Mutations in a minibinder against a Halorussus zinc-ribbon domain-containing protein

The target was a zinc-ribbon domain-containing protein from Halorussus, or possibly one domain of it.

Target sequence: MSDDANVSVDRTDREESGGDSEALRARVESLEETVETLTRRLSDLEGNVTWMARHQAAETGNGACPNCNTGGALTVERAPTGKKEVRCTNCDESLR

Starting binder sequence: DDETELEEELEELENLKEKLEKQKSFWSNFLDIPADGGGDSSEEWEKLIEELEELIDEAEELLDEAKDLLIELLREEKEKKRKKR

A model of the two together, with the target as the first chain:
Amino acid sequence: MSDDANVSVDRTDREESGGDSEALRARVESLEETVETLTRRLSDLEGNVTWMARHQAAETGNGACPNCNTGGALTVERAPTGKKEVRCTNCDESLR
Amino acid sequence: DDETELEEELEELENLKEKLEKQKSFWSNFLDIPADGGGDSSEEWEKLIEELEELIDEAEELLDEAKDLLIELLREEKEKKRKKR
């Protein structure tokens, strides 16, 4: 009993198409989840850097902008609420 | 479909890695240069640099895995095409 060429099912069914494709889809999905996690961790890190840069600028009146990496670019202003707001004079980003 | 999603993730990873490397380079040099103002929180900056390094390493690993996955998806596509003929 030969099911080599005739069955060809080995090419479509046994050829690990189901297993390999399913494994690859799982790896793609896992990669997507990990990318989202890294993106979230970067966002958290940027927030921490921004908080520290804002704090340093508020205390010293000057500081390095963490967004455009320009030293001495931060300026301090008071918002209508009375809060100090820090803004980069190079890239115009507001640090919160 | 999976290939398109993977290509988009690769682009995002490369952008993320470039951003991380720029941040690390800038803040690492900042720590090596005495800061004005004397009241710096250098210990906290060092912790942030360490986390940046960790994120860069993880992004590099993911980039390598994504490239391997793309190669495998293309290989599997070739296999299916060859079998259909």
């Amino acid at each position: 009993m030969s099911d080599d060429a005739n069955v060809s099912v080995d090419r479509t069914d046994r050829e690990e198409s189901g297993g390999d494709s399913e494994a690859l889809r799982a790896r793609v999905e896992s990669l997507e989840e990990t990318v989202e996690t890294l993106t979230r961790r970067l966002s958290d890190l940027e927030g921490n850097v921004t908080w520290m840069a804002r704090h340093q600028a508020a205390e010293t009146g000057n500081g390095a902008c963490p967004n455009c990496n320009t030293g001495g670019a931060l300026t301090v202003e008071r918002a209508p609420t009375g809060k100090k707001e820090v803004r980069c004079t190079n890239c115009d980003e507001s640090l919160r | 479909d999976d290939e398109t999603e993977l290509e988009e993730e690769l682009e995002e990873l490369e952008n993320l890695k470039e951003k991380l490397e720029k941040q690390k380079s800038f803040w690492s040099n900042f720590l090596d240069i005495p800061a004005d103002g004397g009241g710096d929180s250098s210990e906290e900056w060092e912790k942030l640099i360490e986390e940046l390094e960790e994120l860069i390493d993880e992004a590099e690993e993911l980039l390598d895995e994504a490239k391997d996955l793309l190669i495998e998806l293309l290989r599997e596509e070739k296999e299916k095409k060859r079998k259909k003929r």

All structures and binding effects described here were computed predictions, and none was measured experimentally.

Design 1. L13E+L55Q+L73M versus the parent sequence, initially the starting binder, gave the parent the advantage in predicted binding. The binder's Leu13, Leu55 and Leu73 had rested against target Val35, Arg41 and Leu24, respectively. No reliable pose was obtained for the variant. Replacing two leucines with polar residues may have weakened hydrophobic packing along the target helix, but the three effects could not be separated.

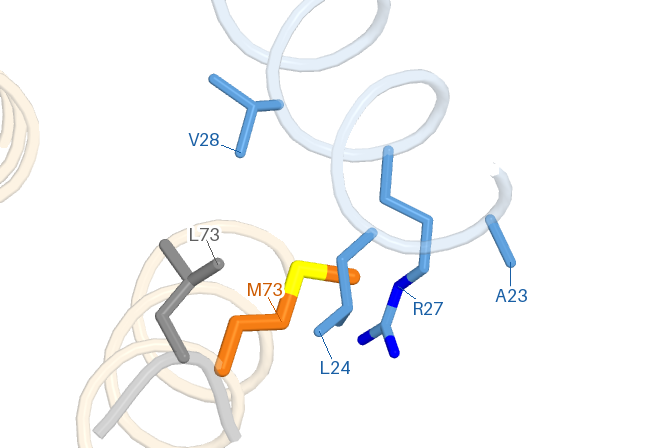
L73M overlaid on the parent pose near target Leu24, Arg27 and Val28, with the old side chain in gray, the new one in orange and target residues in blue. These views use one predicted model apiece and draw its polar contacts as dashes; the discussion ignores those that don't recur across predictions.

Design 2. Variant L13F+W45I+L48R showed a loss in predicted affinity. In the parent, binder Leu13 met target Val35, while binder Trp45 and Leu48 together covered target Leu45, Asn48, Val49, Met52 and Ala53. The new contacts were uncertain. A charged arginine might have suited this largely nonpolar patch poorly, although removal of binder Leu13, shared with design 1, was another possible cause.

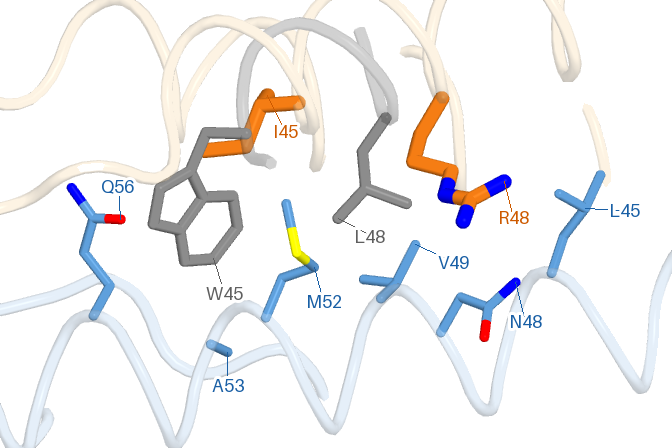
W45I and L48R beside target Leu45, Asn48, Val49, Met52 and Ala53.

Design 3. The Q23V+F26M variant was predicted to bind less strongly than the parent sequence. Binder Gln23 had only grazed Pro66 and Asn69 in the target loop, whereas binder Phe26 lay against target Ala64 and Asn69. The mutations removed a polar amide and an aromatic ring together, and without a dependable model of the complex it was unclear which mattered.

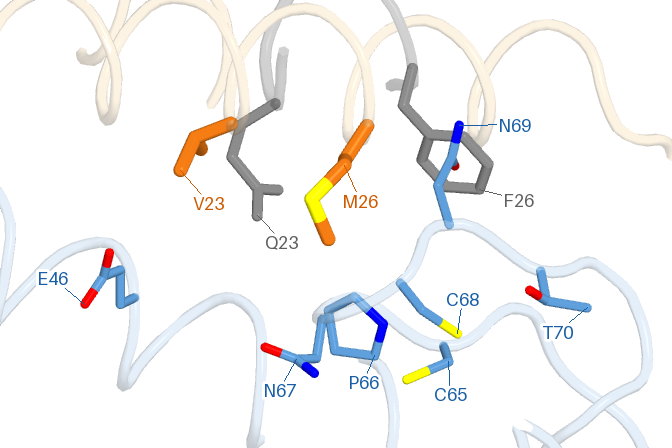
Q23V and F26M with target Glu46 and residues Cys65 to Thr70.

Design 4. All told, E5K+W45I+K83R was expected to bind about as well as the parent sequence, which was retained. Binder Glu5 had been near the similarly charged target Glu32, binder Trp45 had covered target Val49, Met52 and Ala53, and binder Lys83 had no persistent partner. Relief of charge repulsion could have offset a smaller packing surface, or each mutation could have mattered little; the variant's placement was too uncertain to tell.

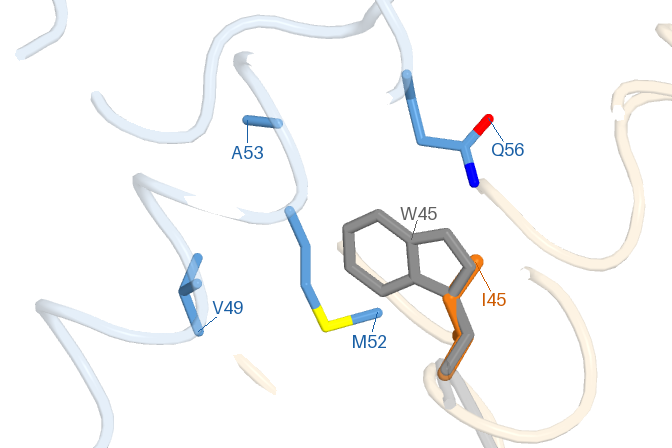
W45I with target Val49, Met52, Ala53 and Gln56.

Design 5. F26E+E54H versus the parent sequence was roughly a tie in predicted binding. Binder Phe26 had contacted target Ala64 and Asn69, and binder Glu54 had only just reached target Arg41. Although the new side chains could not be placed reliably, the tie suggested that the ring at position 26 was not essential in this parent.

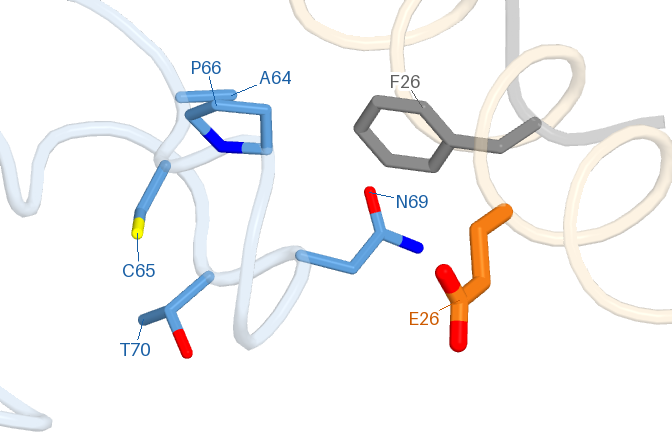
F26E near target Ala64, Cys65, Pro66 and Asn69.

Design 6. Variant E44S+E54R+K83Q showed essentially no change in computed affinity. Of the three original binder residues, only Glu44 had a substantial contact, with target Met52. Arginine at position 54 might have repelled target Arg41, but the earlier contact there was marginal, which may explain the tolerance. The variant's pose remained undetermined.

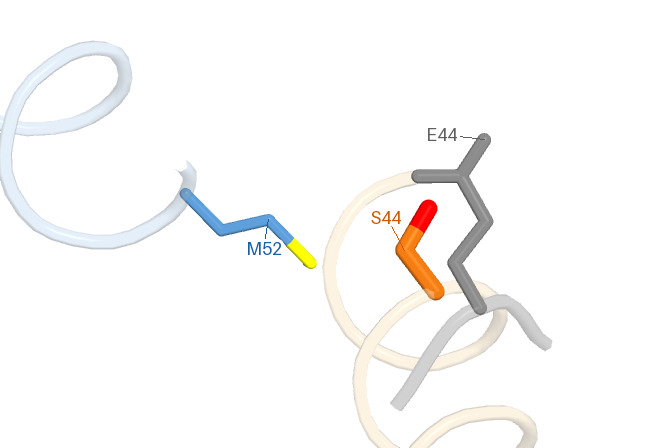
E44S beside target Met52.

Design 7. The E54I+K83Y variant was predicted to bind about as strongly as the parent sequence. Binder Glu54 had been at the fringe of target Arg41, and binder Lys83 had no lasting contact. No trustworthy pose emerged, and more hydrophobic side chains at these peripheral positions apparently offered little.

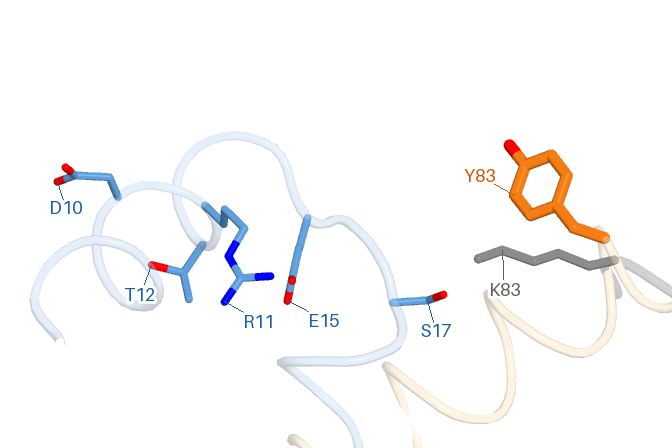
K83Y with target Asp10, Arg11, Thr12, Glu15 and Ser17.

Design 8. Overall, K19G+L69V was modelled to bind much as the parent sequence did. Glycine removed the side chain that formed a salt bridge from binder Lys19 to target Glu46, and valine shortened binder Leu69, which had leaned on target Arg27. Both replacements also tend to be less favorable in helices. The old contacts therefore did not explain the tie, and the new ones were unresolved.

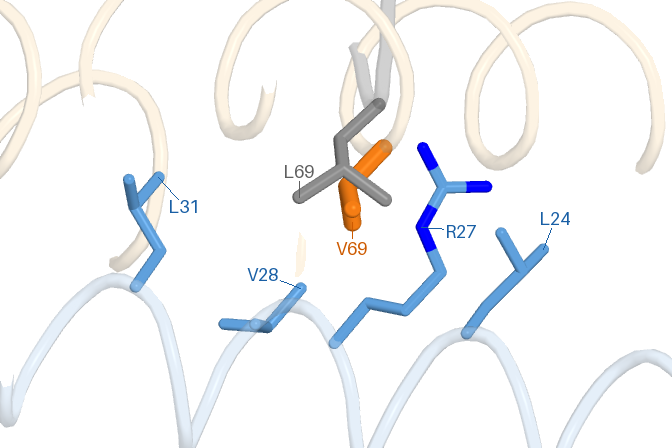
L69V overlaid on the parent pose, with target Leu24, Arg27, Val28 and Leu31.

Design 9. Q23E+K80D against the parent sequence gave neither a clear advantage in predicted binding. Binder Gln23 had brushed target Pro66 and Asn69, and binder Lys80 had formed a hydrogen bond with target Ser21. The variant could not be positioned with confidence, but the result suggested that neither interaction contributed much in this parent.

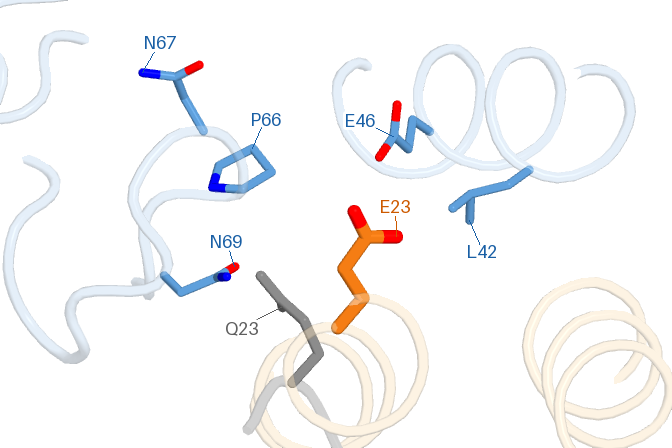
Q23E with target Leu42, Glu46, Pro66 and Asn69.

Design 10. Variant D40E+L73H left predicted affinity about unchanged. Binder His73 lay against target Leu24 as the leucine had, and binder loop position 40 remained without a stable partner. The pose shifted, so that binder Trp27 exchanged target Pro66 for Leu45, binder Leu69 gained target Leu24, binder Leu16 lost target Leu42, and binder Glu5 moved away from target Glu32. These changes may have balanced out. The starting binder remained the parent.

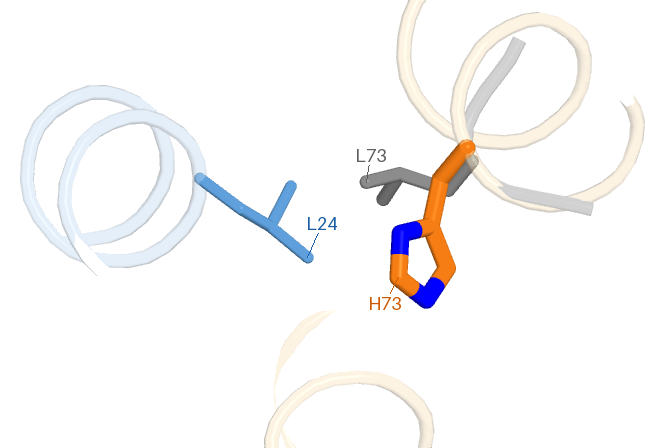
L73H beside target Leu24, with the parent binder overlaid on the new pose.

Design 11. The W45I+L55N+I56F variant was predicted to bind far more strongly than the parent sequence, and all three mutations were carried forward. Where binder Trp45 had covered target Val49, Met52 and Ala53, Ile45 met target Met52 and Gln56 in a shifted pose. Binder position 55 moved from target Arg41 to Leu42, and binder Phe56 also reached that leucine, whereas Ile56 had made no consistent contact. Binder Phe26 gained target Asn67, Cys68 and a backbone hydrogen bond with Asn69, while binder Glu5, Glu9 and Leu13 lost contacts around target Glu32 and Val35. The larger hydrophobic side chain at position 56 plausibly helped reseat the binder, but no mutation was tested alone, and W45I had brought no gain in designs 2 and 4.

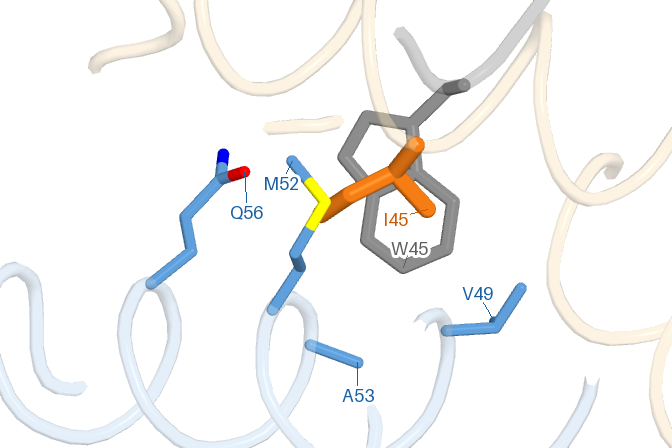
W45I among target Val49, Met52, Ala53 and Gln56.

Design 12. All told, E5K+E12Q+F30I was expected to bind far more weakly than the new parent sequence. Binder Glu5 and Glu12 had no regular partners, but binder Phe30 had been seated against target Ala53, Ala64, Pro66 and Asn69. No reliable pose was found. Loss of the broad aromatic face against the target loop was the likeliest explanation, although the charge changes could have contributed.

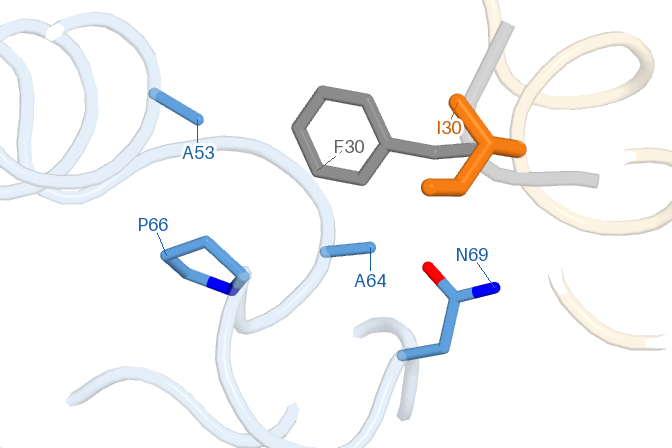
F30I overlaid on the parent pose, with target Ala53, Ala64, Pro66 and Asn69.

Design 13. E5K+F30I+L52I versus the parent sequence gave the parent a large advantage in predicted binding. Besides again removing the binder's Phe30 ring from the target loop, this design altered binder Leu52, which had fitted against target Leu42, Leu45 and Glu46. Isoleucine branches closer to the backbone and may have suited neither site. The pose was uncertain, and the two mutations shared with design 12 obscured any separate cost of L52I.

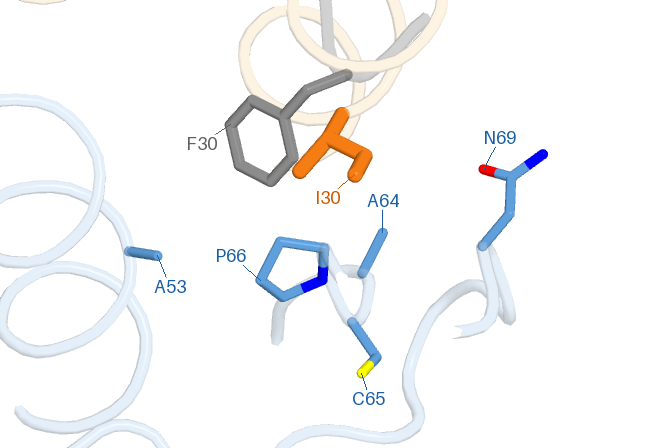
F30I with target Ala53, Ala64, Cys65, Pro66 and Asn69.

Design 14. Variant G37N+A59S+L69V showed a large loss in computed affinity. Binder Ala59 had touched target Leu38, binder Leu69 had spanned target Arg27, Val28 and Leu31, and binder Gly37 lay in a loop without sustained contact. A hydroxyl facing a leucine, or the shorter reach of valine, could have been responsible, although L69V had been tolerated in the earlier parent in design 8. The new contacts could not be established.

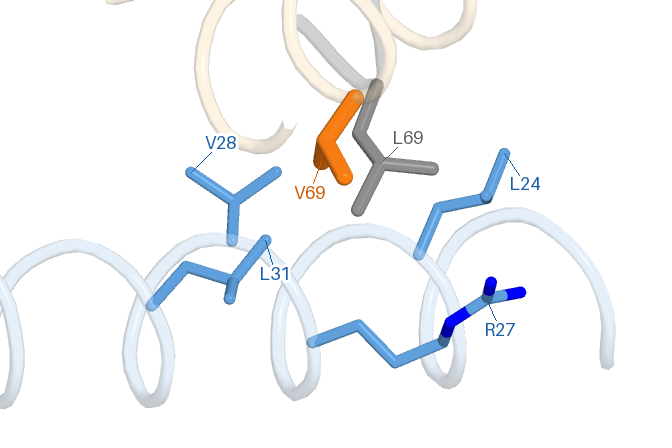
L69V superposed on the parent pose beside target Leu24, Arg27, Val28 and Leu31.

Design 15. The E9Q+L48F+E72H variant was predicted to bind far less strongly than the parent sequence. Binder Glu9 had been close to the negative charge of target Glu32, while binder Leu48 and Glu72 had contacted target Val49 and Leu24, respectively. Any benefit from neutralizing Glu9 was evidently outweighed. Phenylalanine may have been too bulky at position 48, but there was no dependable pose to support this inference.

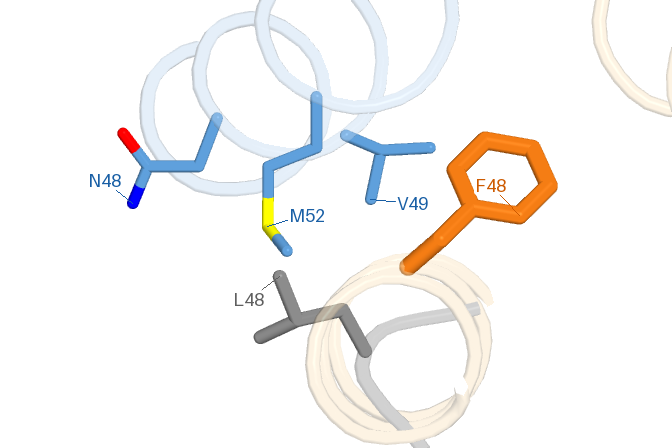
L48F overlaid on the parent pose, with target Asn48, Val49 and Met52.

Design 16. Overall, D2V+A59S was modelled to bind far more weakly than the parent sequence. The binder adopted a different pose, in which Ser59 formed a hydrogen bond with target Arg41 in place of alanine's nonpolar contact with target Leu38. Binder Val2 only skimmed target Leu24, and Asp2 had had no stable partner. Together with design 14, this suggested that a polar group at position 59 was costly even when it found a hydrogen bond.

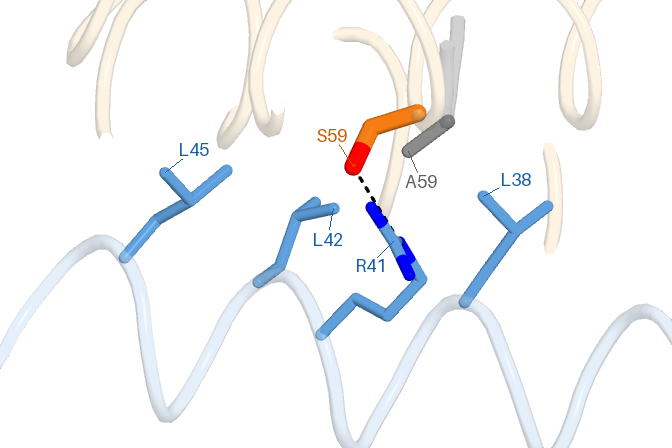
A59S with target Leu38, Arg41, Leu42 and Leu45, the parent binder being overlaid on the new pose.

Design 17. G37N+E60I versus the parent sequence gave the variant a large advantage in predicted binding, and it became the new parent. Binder Asn37 made glancing contact with target Gly71 and Gly72, where glycine had made none consistently, and binder position 60 had no steady partner before or after. Elsewhere, binder Leu13, Trp27 and Phe30 gained target Glu32, Pro66 and Cys65, respectively, while binder Trp27, Phe30 and Ile33 lost target Thr50, Ala53 and Ala64. Direct contacts did not explain so large a gain. An altered loop conformation was one possibility, although G37N had also been present in design 14.

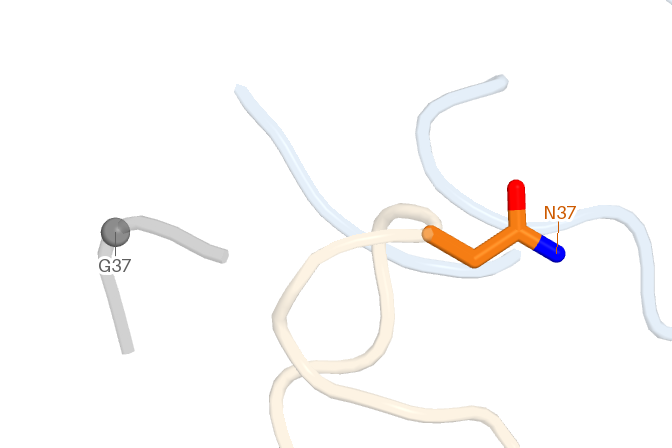
G37N with the parent binder overlaid on the new pose and no target residue near enough to be drawn.

Design 18. Variant F30I+A59S showed a large loss in predicted affinity and was not retained. In the parent, binder Phe30 lay against target Ala64, Cys65, Pro66 and Asn69, and binder Ala59 against target Leu38. The variant had no well-defined pose. Every design containing either mutation fared far worse than its parent, suggesting that both nonpolar contacts mattered, though neither mutation was isolated.

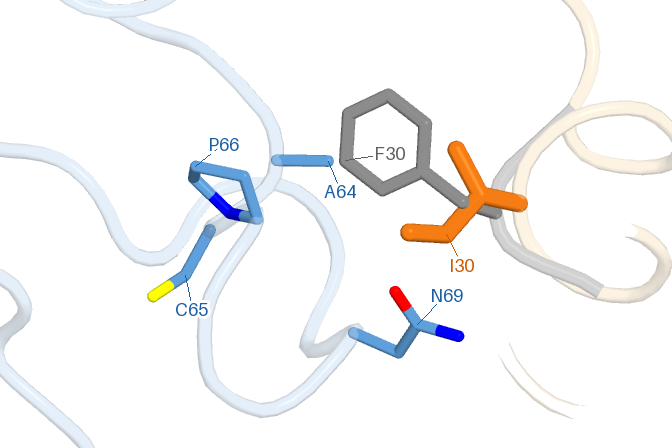
F30I superposed on the parent pose near target Ala64, Cys65, Pro66 and Asn69.

The best binder overall was design 17, which carried G37N+W45I+L55N+I56F+E60I. It was predicted to bind far more strongly than the starting binder, and its interface was modelled with confidence.

Final binder sequence: DDETELEEELEELENLKEKLEKQKSFWSNFLDIPADNGGDSSEEIEKLIEELEENFDEAIELLDEAKDLLIELLREEKEKKRKKR

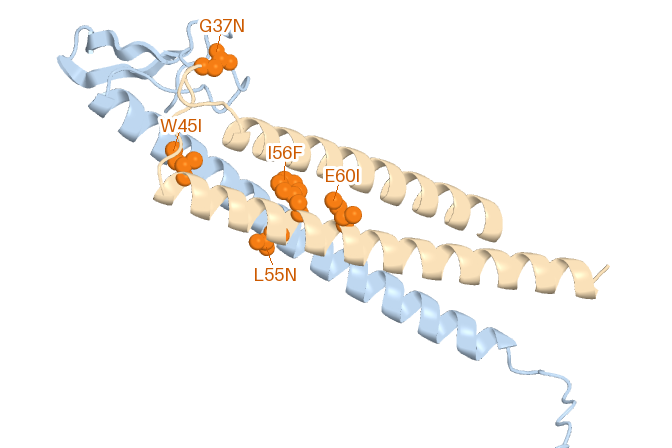
The whole final complex, with the target in pale blue, the binder in pale orange and side chains that differ from the start as orange spheres.

The predictions favored a binder whose second helix covered the target's long hydrophobic helical stripe with nonpolar side chains. Binder Ile45 and Leu48 met the region from target Asn48 to Gln56, and binder Leu52 and Phe56 converged on target Leu42, with the polar Asn55 accommodated alongside. The small binder Ala59 faced target Leu38, and binder Leu62, Leu63, Ala66, Leu69, Leu70 and Leu73 continued over target Val35, Leu31, Val28 and Leu24. Acidic residues suited the flanking arginines, with binder Glu9, Glu51 and Glu65 forming salt bridges to target Arg25, Arg41 and Arg27, respectively.

At the target loop from Ala64 to Asn69, the favored design presented the aromatic Phe26, Trp27 and Phe30 from its first helix, with the best evidence for Phe30. Binder Gln23 and Trp27 also formed hydrogen bonds with target Glu46, and the backbone of binder Gly38 paired with those of target Ala64 and Gly72. The predictions favored keeping binder Asn37 and Ile60 together, despite their scant contact. They disfavored combinations that put isoleucine at binder position 30 or serine at 59 and, on thinner evidence, those that replaced Leu13 or put a charged or bulkier residue at 48. Because mutations were always made in groups, these single-position preferences remained inferences.